# Designing a minibinder against a bacterial Mrr domain protein

This site poses a problem of mixed chemistry: hydrophobic side chains and loop backbone lie beside a helix rich in charged residues, and a binder must accommodate them all. The target is a bacterial type IV restriction endonuclease Mrr domain-containing protein.

Target sequence: MKNNESKPFRDLASFGKRMEYKIIAEMLLEDLDIYLPLVDDDAIDAVVKKPDGSFVEVQIKARSEGVQFGTAALFAAISHRPRKNYWFIFYSESMEKKWTLSSKEFIKESSQNKKPAKNEGKRTIWFNGKNTKTKKEHVKPQFEKYLTTSFDRIKNENPDT

The binder has 63 residues and meets the site with two helices.

Starting sequence: NPKLRDAERVLEMAQGLLAAVQRQYAAGTAAGSPEGIVGTLRNHIKWIKMTIADFREEIRRLQ

Structure prediction before any mutation:
């Protein structure tokens, strides 16, 4: 196999996968039982077995630090239908922040594209604001309750309540 | 350096994850599991190896 590692691993296309596995490794560090899907499923990056023996599905979305100012935690064009036993983790590399939302919370908090077009029905969530005078991005106050530094919500909470 | 420590912790966990998935791949292959399953495990191994390589480079750059 010819080696292409000197060039493409820093491409934006591979960044999301790299960050997904970073988050999965962090979940392992917190003693979550991680199962990777045996069937390719675009909606599920990992399955977590909780201490009570139940399972939850997790999707991880990551946004690189090389994005346009003001969009550090903008996650756009997400296809999603209500799902039980399901968590999103959203990670902003430049802000070094994560948000954890259940399927129910994501549907409540995201905007849905209503225009009849390619992206009709897809959802967007934008966790950050910006201050153009200071050139800083900040967490929007309404999303502060979803900020996480651990995976305790996934470990201990019922995502369907 | 907090970024260096973070990268080193992630590398260690990713290496453990790689070993675990490689064990599953070997077991699946030995059991004659369907190619869809074995192929999915192979893809996980590929992406984990890329993650490891990226963080080894990041660690080198931060030193």
């Amino acid at each position: 196999m010819k080696n292409n590692e000197s060039k493409p691993f820093r491409d934006l296309a591979s960044f999301g996968k790299r960050m997904e596995y970073k988050i999965i490794a962090e979940m392992l560090l917190e003693d979550l039982d991680i199962y990777l899907p045996l069937v390719d499923d675009d909606a599920i990056d990992a399955v977590v077995k909780k201490p009570d023996g139940s399972f939850v599905e997790v999707q991880i979305k990551a946004r690189s630090e090389g994005v346009q100012f003001g969009t550090a935690a903008l996650f756009a064009a997400i296809s999603h239908r209500p799902r039980k036993n399901y968590w999103f983790i959203f990670y902003s590399e430049s802000m070094e922040k994560k948000w954890t939302l259940s399927s129910k919370e994501f549907i409540k908090e995201s905007s849905q594209n209503k225009k009849p077009a390619k992206n009709e029905g897809k959802r967007t969530i934008w966790f950050n604001g910006k201050n153009t005078k200071t050139k800083k991005e900040h967490v929007k106050p309404q999303f502060e309750k979803y900020l996480t530094t651990s995976f305790d919500r996934i470990k201990n909470e019922n995502p369907d309540t | 350096n907090p970024k260096l420590r973070d990268a080193e912790r992630v590398l260690e966990m990713a290496q453990g994850l790689l070993a675990a998935v490689q064990r599953q791949y070997a077991a699946g292959t030995a059991a004659g599991s369907p190619e869809g399953i074995v192929g999915t495990l192979r893809n996980h191994i590929k992406w984990i190896k890329m993650t490891i390589a990226d963080f080894r480079e990041e660690i080198r750059r931060l030193q």

All the complexes here are computed models, and the outcomes drawn from them are predictions rather than measurements. Each step makes one substitution in the baseline, the best binder so far.

1. Thr51 to Glu, in the binder's second helix, is predicted to bind far worse. Threonine rests against the target's Tyr21, whereas the glutamate variant has no reliably modeled position. A longer, charged side chain probably fits poorly beside that ring, and Thr51 stays.

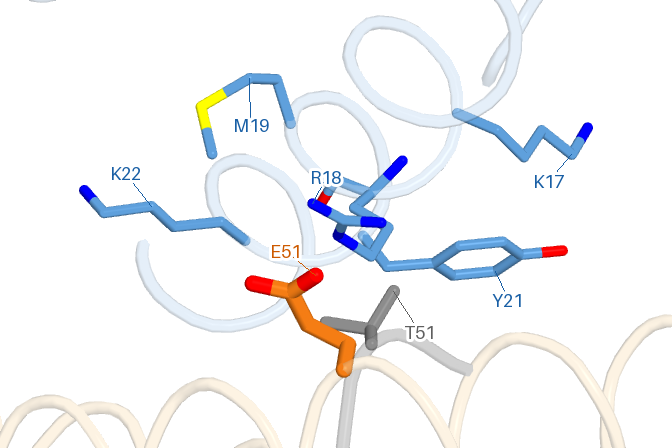
Thr51 to Glu near target Arg18, Tyr21 and Lys22, with the old side chain gray, the new one orange and target residues blue. Throughout, dashed lines are the polar contacts of just the one model drawn; the text counts only contacts that most of the models share.

2. His44 to Val, also in the second helix, is predicted to weaken binding greatly. Histidine hydrogen-bonds to target Tyr21 and the backbone of Pro37 while touching Leu36. The variant cannot be placed with confidence, but valine's side chain makes no hydrogen bonds, which plausibly explains the loss. His44 is retained.

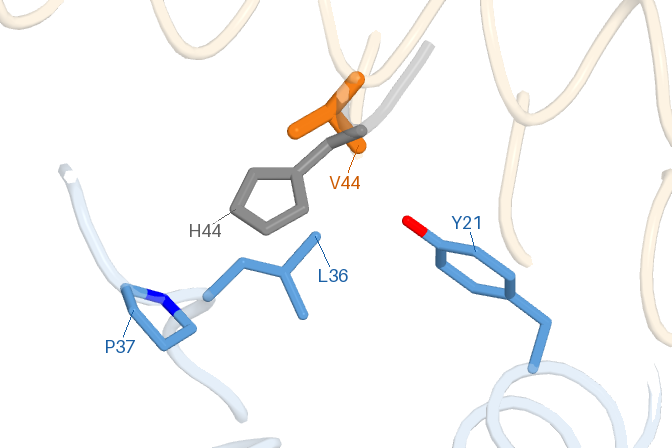
His44 to Val, with target Tyr21, Leu36 and Pro37.

3. Asp54 to Leu, further along that helix, is predicted to diminish binding. Aspartate contacts target Phe9 and forms a salt bridge with Arg18. The leucine complex is uncertain, but the result suggests that a hydrophobic side chain cannot replace the charge pair. The baseline is unchanged.

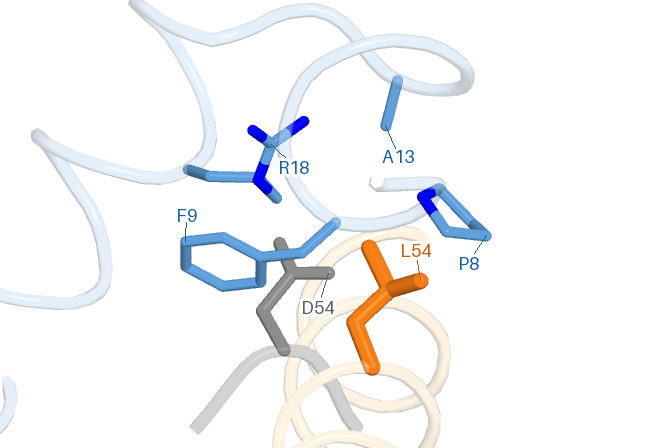
Asp54 to Leu, with target Phe9 and Arg18.

4. Asp6 to Lys, in the first helix, is predicted to boost binding greatly. Aspartate has no stable target contact, while lysine just reaches target Glu26. Binder Ile37 also loses its contact with target Leu38. Because charges interact at a distance, the gain may come from turning repulsion into attraction near Glu26. Lys6 enters the baseline.

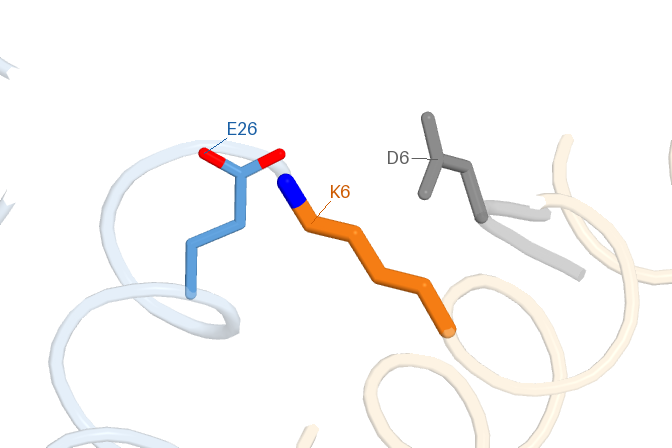
Asp6 to Lys, with target Glu26.

5. His44 to Tyr is predicted to bind worse. Tyrosine keeps the hydrogen bond to the target's Pro37 backbone and lies against Tyr21, Leu36 and Pro37, but the hydrogen bond to Tyr21 disappears. Together with the valine result, this suggests that histidine's value lies in bonding to both helix and loop. His44 stays.

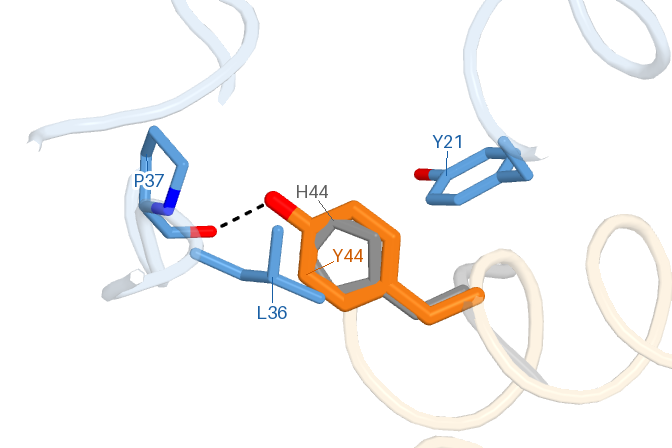
His44 to Tyr, with target Tyr21, Leu36 and Pro37.

6. Thr51 to Glu, now in the baseline carrying Lys6, is again predicted to be very damaging. Here threonine hydrogen-bonds to the target's Arg18 backbone and sits against Tyr21 and Lys22. Glutamate yields no dependable complex despite the nearby positive charges, perhaps because it is too long and cannot donate that bond. It is dropped.

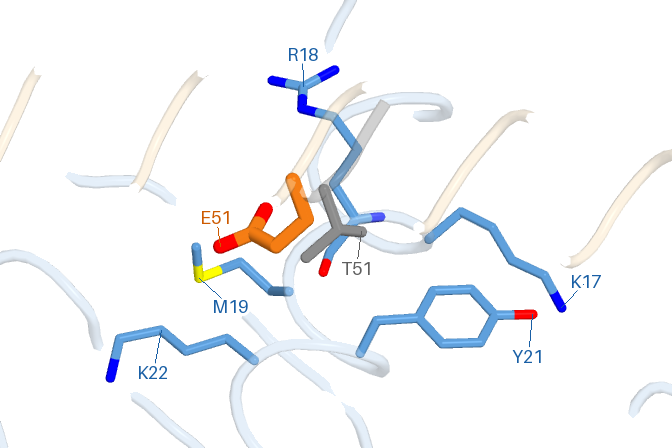
Thr51 to Glu, with target Lys17, Arg18, Met19, Tyr21 and Lys22.

7. Thr51 to Ile is predicted to weaken binding sharply. Isoleucine shares threonine's branched shape but is larger and lacks the hydroxyl that can bond to the target's Arg18 backbone. Its placement is unresolved. Both replacements point toward a need for something small and polar, and threonine remains.

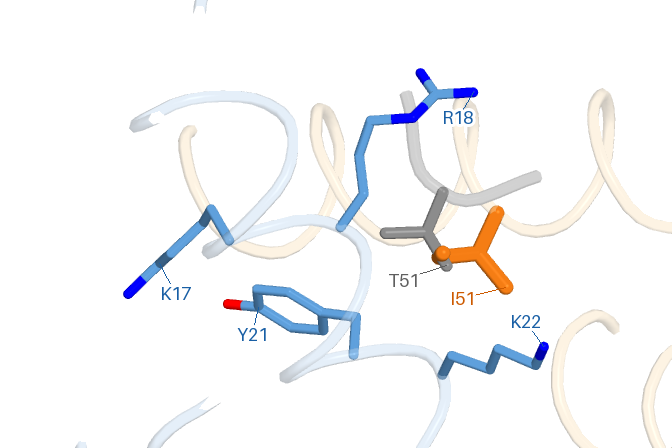
Thr51 to Ile, with target Arg18, Tyr21 and Lys22.

8. Lys6 to Thr is predicted to bind far worse. The glancing contact with target Glu26 goes, and threonine finds no lasting partner. Since neutral and acidic residues both fall well short of lysine, the positive charge itself probably matters. Lys6 is kept.

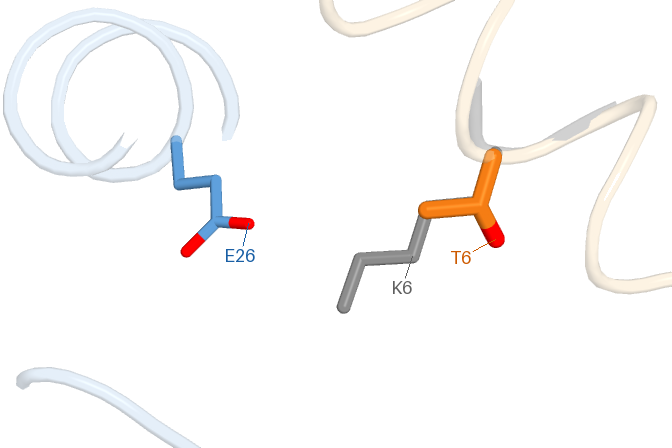
Lys6 to Thr, with target Glu26.

9. Phe55 to Tyr, in the second helix, is predicted to diminish binding. Both rings lie against target Lys22, and tyrosine adds a hydrogen bond to it, so the contacts do not explain the loss. Stripping water from the hydroxyl may cost more than the bond returns. Phe55 stays.

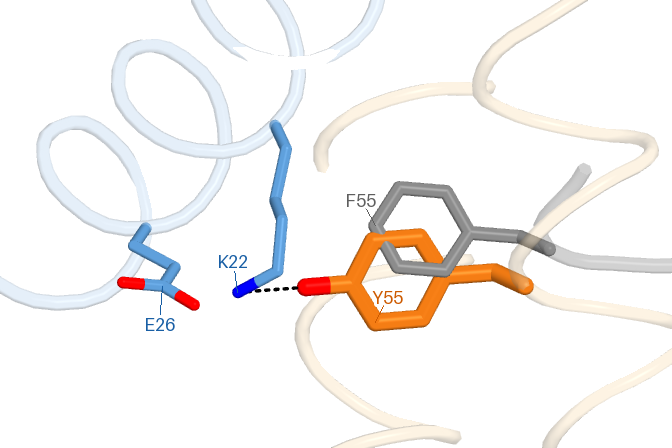
Phe55 to Tyr, with target Lys22 and Glu26.

10. Ala20 to Arg, in the first helix, is predicted to strengthen binding. Alanine makes no consistent contact, whereas arginine hydrogen-bonds to the backbone of target Ile34. Its length and hydrogen-bond donors apparently give access to a partner beyond alanine's reach. Arg20 joins the baseline.

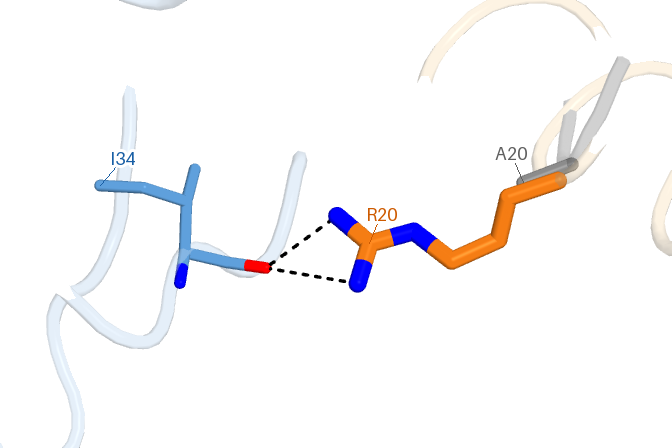
Ala20 to Arg, with target Ile34.

11. Met13 to Ala, in the first helix, is predicted to be highly damaging. Methionine covers target Ala25, Leu28 and Leu29, while alanine no longer reaches Leu28. Binder Leu17 also loses a contact it has in the baseline, with target Leu36. The short side chain likely leaves this hydrophobic patch poorly covered, and Met13 is retained.

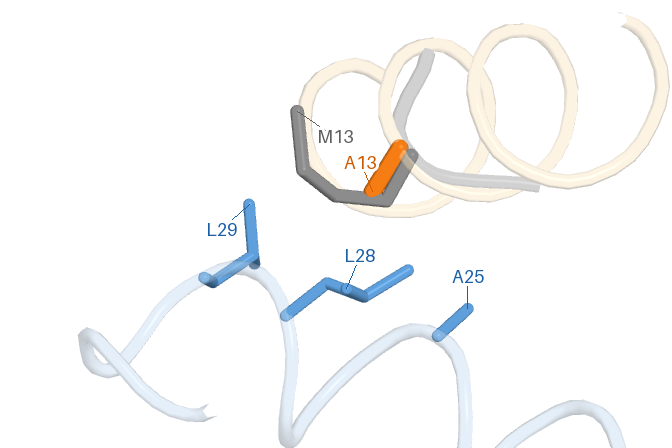
Met13 to Ala, with target Ala25, Leu28 and Leu29.

12. Arg20 to Pro is predicted to bind much worse. No trustworthy arrangement of the complex emerges. Proline cannot supply arginine's hydrogen bond to target Ile34, and because it lacks a backbone NH, it may also distort the first helix. Arg20 stays.

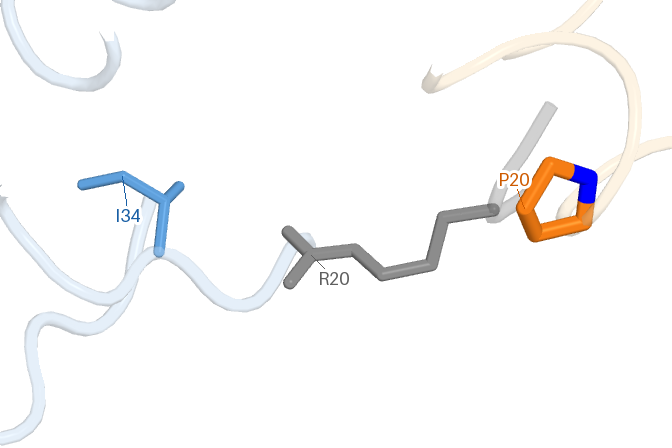
Arg20 to Pro, with target Ile34.

13. Ala14 to Gly, in the first helix, is predicted to be advantageous. Either residue only grazes target Ala25, which gains a contact with binder Phe55 and loses one with binder Val10. Glycine usually destabilizes helices, but removing the methyl group may let the surfaces settle differently; the contacts give no firm explanation. Gly14 is carried forward.

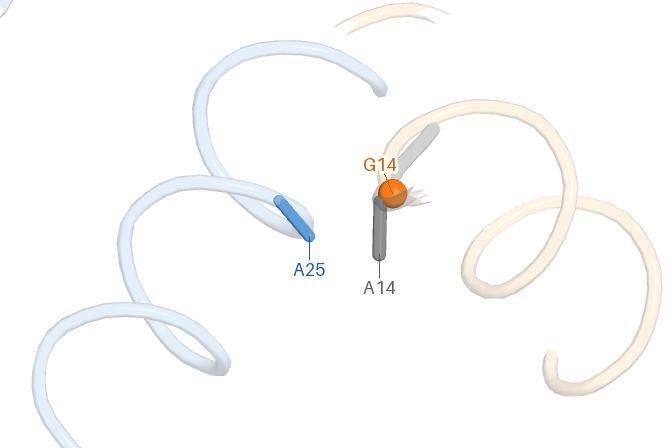
Ala14 to Gly, with target Ala25.

14. Leu17 to Glu, a turn further along, is predicted to diminish binding severely. Leucine nestles against target Leu28 and Leu36, while the glutamate variant has no well-defined bound position. Burying a charge against two leucines is probably costly. Leu17 remains.

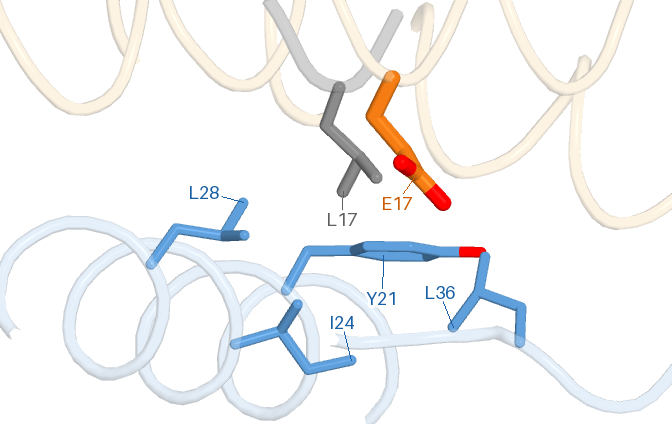
Leu17 to Glu, with target Tyr21, Ile24, Leu28 and Leu36.

15. Val21 to Phe, in the first helix, is predicted to bind far worse. Valine only brushes target Leu36, and phenylalanine makes fuller contact. Binder His44 gains packing against target Tyr21, while binder Thr51 shifts its packing from target Lys22 to Arg18. These contacts do not clearly explain the loss, though the bulky ring may disturb the wider fit. Val21 is kept.

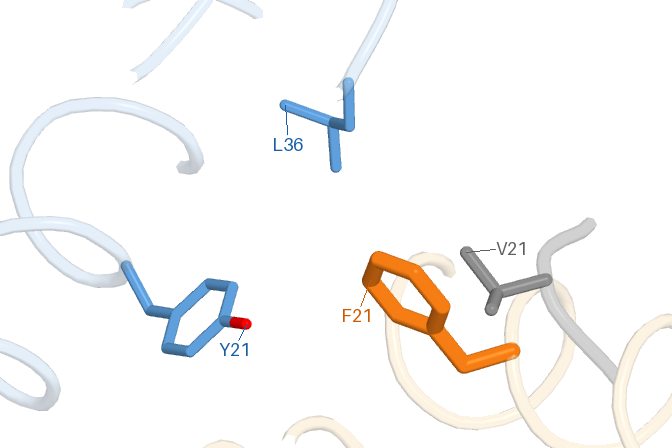
Val21 to Phe, with target Tyr21 and Leu36.

16. Trp47 to Tyr, in the second helix, is predicted to be tolerated, leaving binding about the same. Both rings lie across target Ser14, Lys17 and Tyr21, and binder Met50 gains a contact with target Ser14. Either aromatic face seems adequate, and the baseline keeps tryptophan.

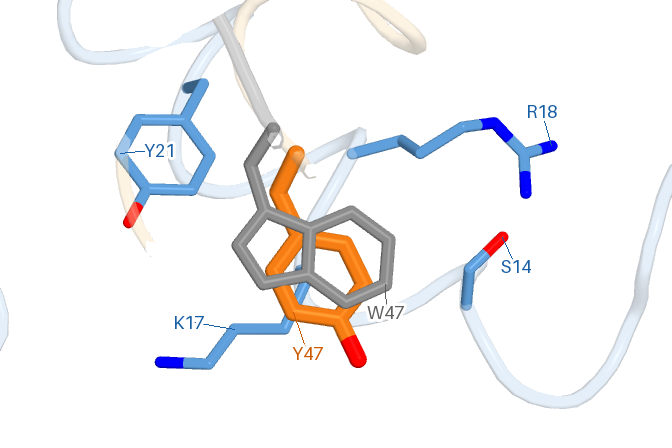
Trp47 to Tyr, with target Ser14, Lys17, Arg18 and Tyr21.

The best design combines Asp6 to Lys, Ala14 to Gly and Ala20 to Arg. It is predicted to bind far better than the start, and its interface is modeled with confidence.

Final sequence: NPKLRKAERVLEMGQGLLARVQRQYAAGTAAGSPEGIVGTLRNHIKWIKMTIADFREEIRRLQ

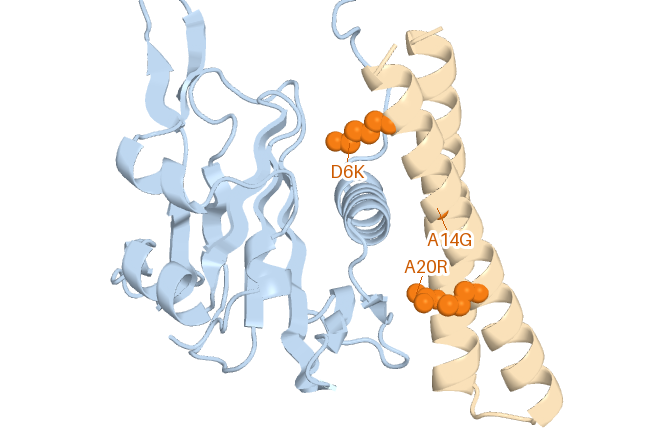
The final complex, with the target pale blue, the binder pale orange and side chains that differ from the start as orange spheres.

On the binder's first helix, the predictions favor substantial hydrophobic side chains at Met13 and Leu17, which together cover target Ala25, Leu28, Leu29 and Leu36. Flanking them, they favor a positive charge at position 6, near target Glu26, and a long hydrogen-bond donor at position 20, reaching the backbone of target Ile34. Glycine is preferred to alanine at position 14.

On the second helix, they favor His44 linking target Tyr21 and Pro37, an aromatic ring at position 47, the small, polar Thr51, acidic Asp54 opposite target Arg18, and Phe55 against target Lys22 and Ala25. Binder Thr40, Leu41 and Ile48 also contact the site, and binder Arg61 lies near the like charge of target Lys7, but these positions are untested.

The predictions argue against glutamate at binder positions 17 and 51, extra bulk at 21 and 51, alanine at 13, proline at 20, leucine at 54, valine at 44, and tyrosine at 44 or 55. As Phe21 and Tyr55 in the binder variants show, an added contact does not by itself improve predicted binding.